The target is a DRBM domain-containing protein from Rhizoctonia solani.

Target sequence: MARRYTLFVGTRDDYNDYNWLEAIETWAQRSRHKLEWMVDKSEDKYTARISIDGNLVSHVIGTGNNLRSARIKLIQELDRSEPAILTI

Starting nanobody, numbered sequentially along the chain: QVQLVETGGGLVQAGGSLRLSCAASGSTSNILAMGWFRQAPGKEREFVATITTGGGRTYYADSVKGRFTISRDNGKNMVYLQMHSLKPEDTAIYYCAAEAWDPSNPSRLVNYWGQGTQVTVSS

All structures and outcomes described here were computed, not measured.

## Variant 1: T50->L, S107->L, V110->Q

In the starting binder, T50 in the CDR2 loop rested against target S58 and H59. In CDR3, S107 grazed target A2, H33 and T87, and V110 grazed target N55.

For this variant, the predicted strength of binding shrank. No reliable binding pose emerged, so there were no new contacts to show which mutation mattered.

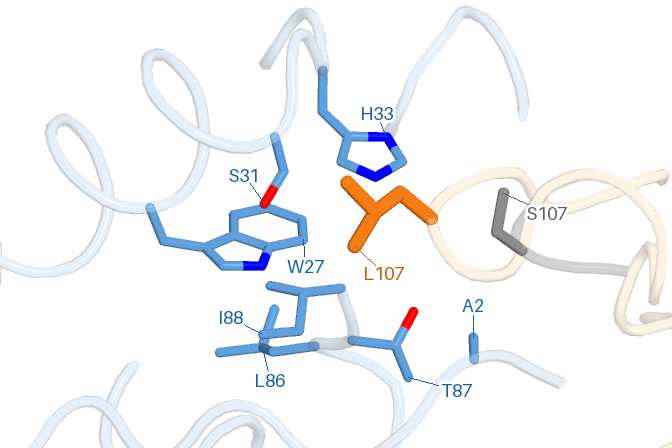
S107->L overlaid on the earlier pose near target A2, H33 and T87, with the old side chain gray, the new one orange and target residues blue. In every panel, a dashed line is a polar contact in that particular model; the text follows the consensus of the predictions, so the two can differ.

## Variant 2: T50->N, V110->N

Asparagine replaced both binder T50, beside target S58 and H59, and binder V110, at the edge of target N55.

The pair rendered the binder less potent in the prediction, with no settled position on the target. Both old side chains branched close to the backbone, and losing that shape may have mattered.

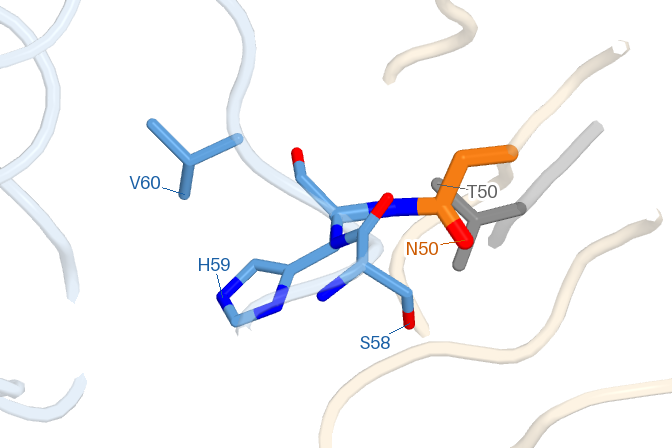
T50->N with target S58, H59 and V60.

## Variant 3: E99->G

Binder E99, in CDR3, lay against target V57 and S58. It hydrogen-bonded to the side chains of target S58 and H59 and to the S58 backbone.

Under E99->G, predicted binding was worse, and the pose became uncertain. Glycine has no side chain to accept those hydrogen bonds and also loosens a loop, either of which could explain the loss.

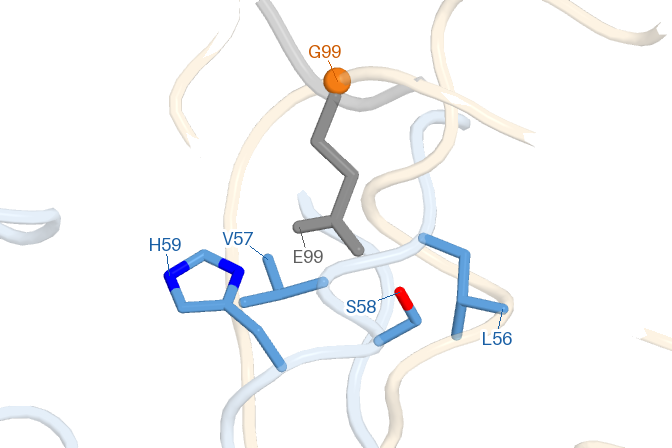
E99->G overlaid on the earlier pose, with target V57, S58 and H59.

## Variant 4: E99->S, P106->W

Binder E99, the partner of target S58 and H59, became serine. Binder P106, which had no steady contact, became tryptophan.

Modelled binding weakened, and no clear complex formed. Serine can hydrogen-bond but was probably too short to stand in for glutamate, though replacing the rigid proline may also have disturbed CDR3.

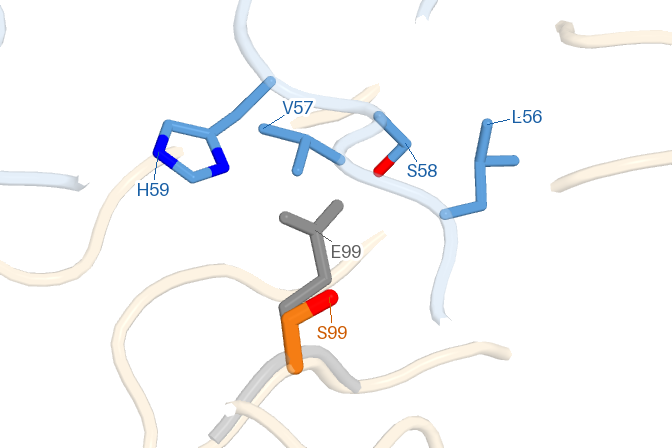
E99->S overlaid on the earlier pose, with target S58 and H59.

## Variant 5: T52->H, Y59->L, R108->N

Binder T52 and Y59, in CDR2, both touched target H59. In CDR3, R108 leaned on and hydrogen-bonded to target H33 and formed a salt bridge with target D53.

These mutations made the binder less potent in the model and left its placement unresolved. Short, neutral asparagine cannot keep a salt bridge, which is one possible cause among the three changes.

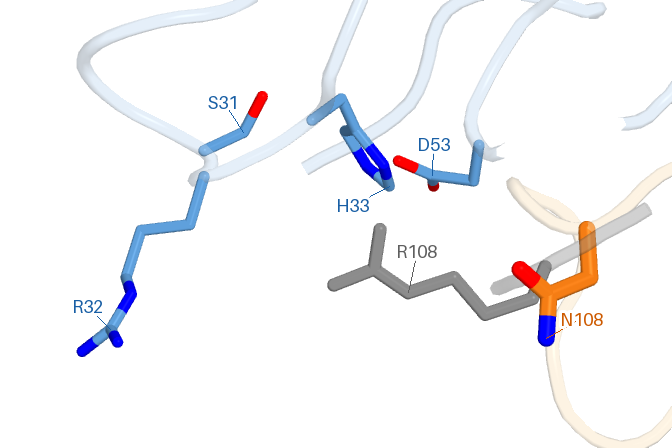
R108->N with target R32, H33 and D53.

## Variant 6: R57->G

Binder R57, in CDR2, only brushed target E82.

With R57->G, binding was predicted to be worse, with no dependable pose. So faint a contact hardly explains that, although arginine may have offered longer-range attraction, or glycine may have made the loop too flexible.

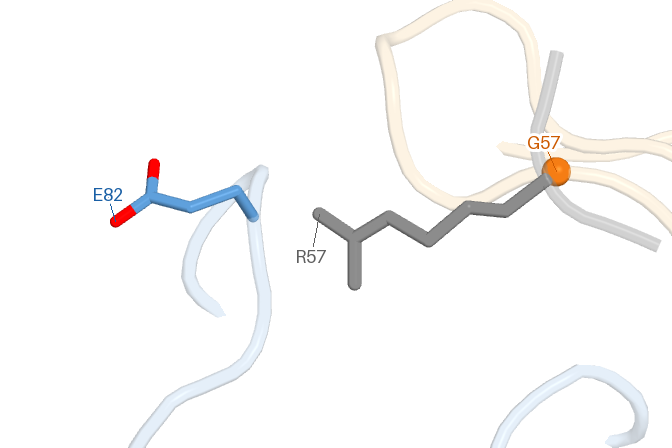
R57->G with target E82.

## Variant 7: T50->R, T52->S, L109->Y

Binder T50 touched target S58 and H59, and binder T52 shared that histidine. In CDR3, L109 lay against target I85 while its backbone hydrogen-bonded to target N55.

For this combination, computed binding strength fell, and the binder could not be placed with confidence. Arginine or tyrosine may have been too bulky. The starting design remained the running best.

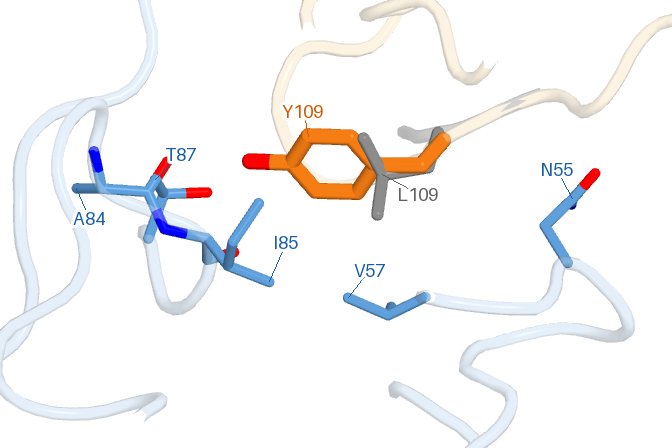
L109->Y overlaid on the earlier pose, with target N55 and I85.

## Variant 8: T50->V, G55->D

Binder T50, against target S58 and H59, became valine. Binder G55, a CDR2 residue without a steady partner, became aspartate.

The two mutations rendered the binder far more potent in the prediction, making this the running best. V50 kept the contact with target H59 but not S58, D55 found no steady partner, and binder framework residue D62 gained a hydrogen bond to target S42. Valine is shaped like threonine, with a methyl in place of the hydroxyl, and may suit the histidine ring better. Neither mutation was tested alone, so the credit cannot be divided.

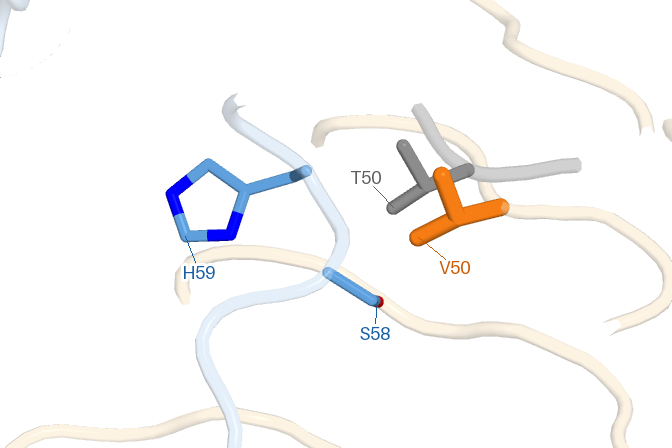
T50->V with target S58 and H59.

## Variant 9: L32->P, Y59->R, R108->I

In the new running best, CDR1 residue L32 touched target H59 and P83, and binder Y59 touched target H59 and I61. Binder R108 still held target H33 and D53.

Under these mutations, modelled binding was far worse, and no convincing pose remained. Isoleucine cannot supply arginine's polar bonds, while proline could have distorted CDR1.

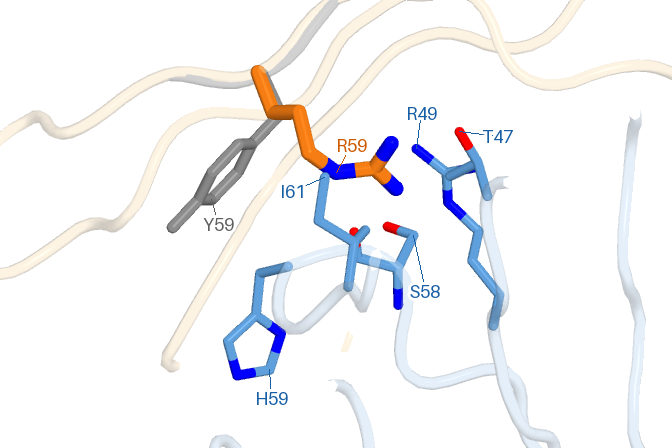
Y59->R overlaid on the earlier pose, with target R49, H59 and I61.

## Variant 10: Y59->E

Here only binder Y59 changed, giving up the ring that lay against target H59 and I61.

For the Y59->E variant, predicted binding strength grew, and it became the running best. E59 touched target I61 but not the histidine, and binder W101 lost a contact with target A84. Those losses do not explain the gain, though they suggest tyrosine was dispensable.

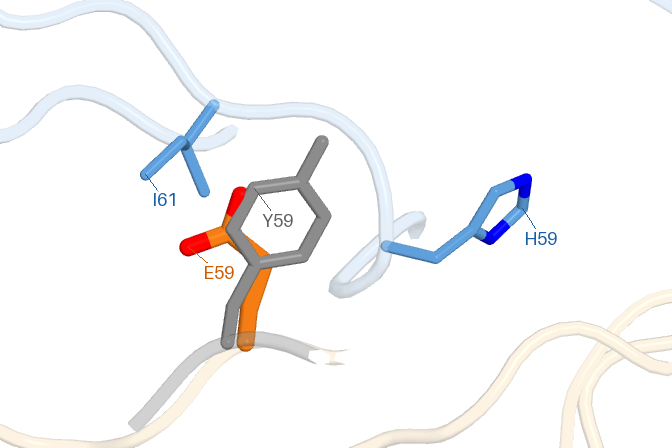
Y59->E with target H59 and I61.

## Variant 11: V50->G, S107->T, N111->G

Binder V50 sat against target H59, and binder S107 skimmed target A2, H33 and T87. In CDR3, N111 touched target N55, hydrogen-bonded to it through its own backbone, and also bonded to the backbone of target L56.

The changes left the binder far less potent in the model, without a defined pose. The two glycines removed side chains that had engaged the target, a plausible cause.

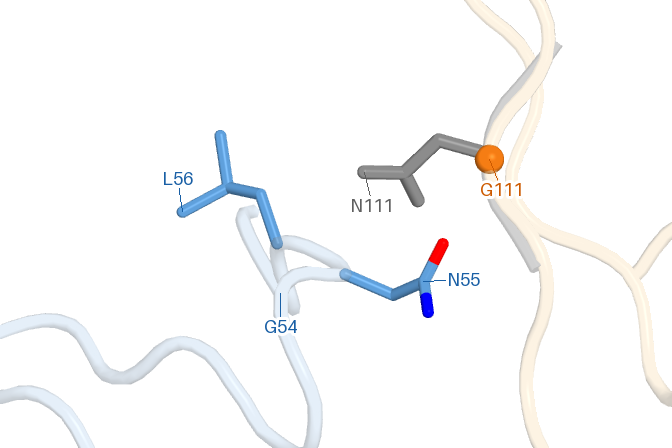
N111->G overlaid on the earlier pose, with target N55 and L56.

## Variant 12: R57->L, E59->N, P106->L

By now, binder R57 hydrogen-bonded to the backbone of target H59. Binder E59 touched target I61, and binder P106 just reached target A2.

With this trio, computed binding was much worse and the arrangement uncertain. Leucine's side chain cannot make arginine's hydrogen bond, although the other mutations may have contributed.

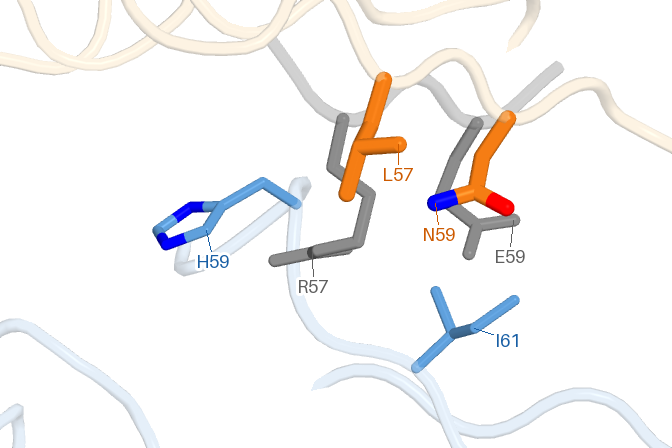
E59->N and R57->L with target H59 and I61.

## Variant 13: E59->H, N105->D, S107->N

Binder E59 rested on target I61. In CDR3, N105 had no lasting contact, and S107 only grazed target A2, H33 and T87.

Predicted binding strength rose, and all three mutations entered the running best. The binder's new H59 touched both target H59 and I61, while D105 made no steady contact. Binder N107 settled against target A2 and hydrogen-bonded to target T87. Asparagine's longer polar reach and the restored ring at position 59 could each have helped.

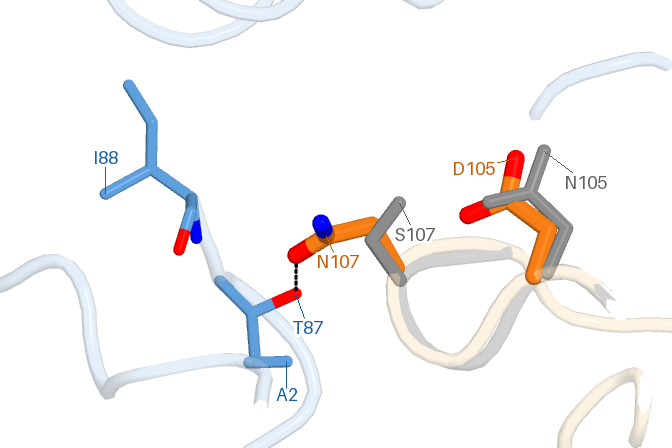
S107->N and N105->D with target A2, T87 and I88.

## Variant 14: T52->Q, E99->S

Binder T52 touched target H59, and binder E99 hydrogen-bonded to both that histidine and target S58.

This pair was predicted to render the binder far less potent, and no trustworthy pose appeared. Losing the glutamate's bonds again seemed a likely cause, though the longer glutamine might also have crowded the histidine.

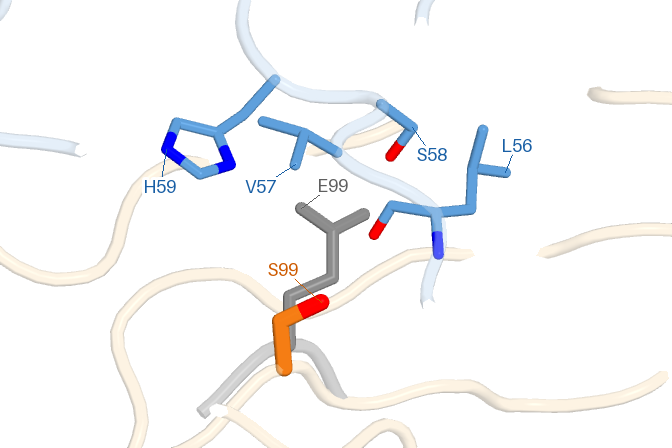
E99->S overlaid on the earlier pose, with target V57, S58 and H59.

## Variant 15: V50->T, V110->T, N111->P

Binder V50, next to target H59, reverted to threonine. Binder V110 had lightly touched target N55, and binder N111 had bonded to target N55 and L56.

Under these changes, expected binding was far worse, with no clear docking position. Proline lacks both a backbone NH and an amide side chain, so it probably disrupted those bonds, though its effect was not isolated.

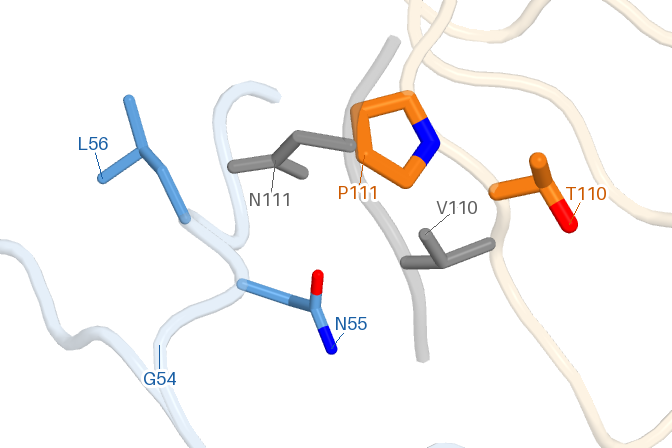
N111->P and V110->T with target G54, N55 and L56.

## Variant 16: E99->W

Tryptophan replaced binder E99 where it met target V57, S58 and H59.

For E99->W, modelled binding strength shrank sharply, and the pose was unresolved. A large ring cannot accept hydrogen bonds as a carboxylate does. Since glycine also fared badly on its own, this site appeared to need glutamate's reach and chemistry.

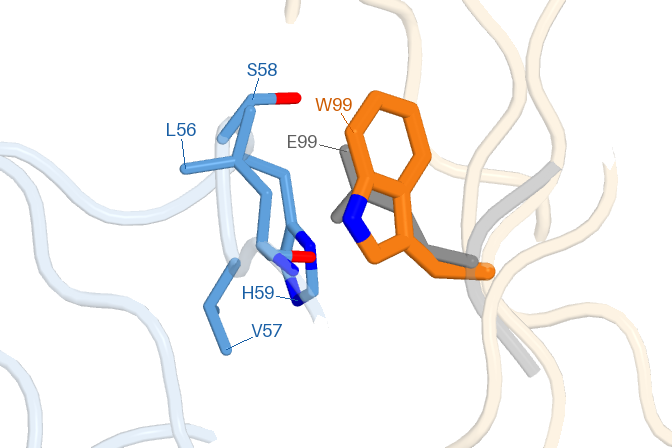
E99->W overlaid on the earlier pose, with target V57, S58 and H59.

## Variant 17: V50->T, R108->S

Binder V50 touched target H59. Binder R108 held target H33 and D53 and now also hydrogen-bonded to the backbone of target R32.

The mutations rendered the binder far less potent in the prediction, with no reliable placement. Serine is uncharged and probably too short to span those partners, but the return to threonine may also have cost something.

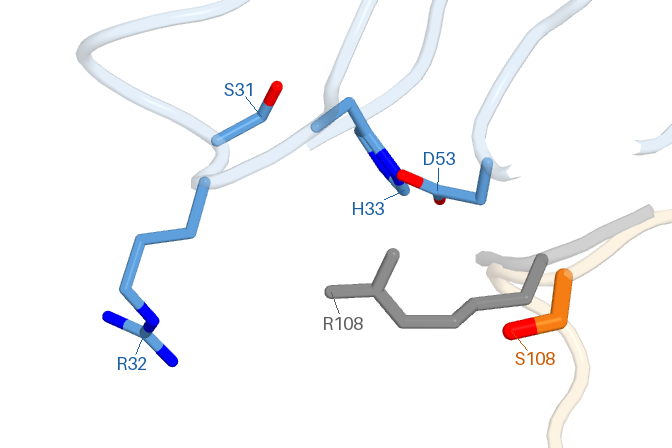
R108->S with target R32, H33 and D53.

## What this target wants

The best design overall was variant 13, carrying T50->V, G55->D, Y59->H, N105->D and S107->N. It was predicted to bind far better than the start, with a confidently modelled interface.

Final sequence: QVQLVETGGGLVQAGGSLRLSCAASGSTSNILAMGWFRQAPGKEREFVAVITTGDGRTHYADSVKGRFTISRDNGKNMVYLQMHSLKPEDTAIYYCAAEAWDPSDPNRLVNYWGQGTQVTVSS

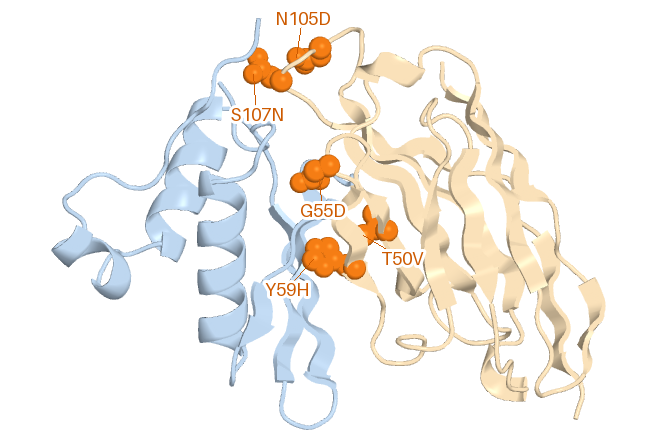
The whole final complex, with the target pale blue, the binder pale orange and side chains that differ from the start as orange spheres.

The predictions favor a binder built around the target loop from N55 to H59. The clearest requirement is glutamate at binder position 99, hydrogen-bonding to target S58 and H59. Binder L32, A33, V50 and T52 surround that histidine, R57 bonds to its backbone, and binder N111 and the L109 backbone hold target N55. Compact, nonpolar valine looks preferable at binder position 50, although it arrived together with D55. Binder position 59 is more tolerant, with tyrosine, glutamate and histidine all reaching target I61.

Around this core, the predictions favor a long, positive side chain at binder position 108 for target H33 and D53, though it never changed alone. The best model also pairs binder N107 with target T87 and binder D62 with target S42 and K45. The binder's aromatic F37, F47 and W101 cover target L56, R49 and I85, respectively.

The predictions argue against replacing binder E99 or cutting R57 down to glycine. Less directly, because the mutations came in groups, they also disfavor large side chains or glycine at binder position 50, neutral ones at 108, and glycine or proline at 111.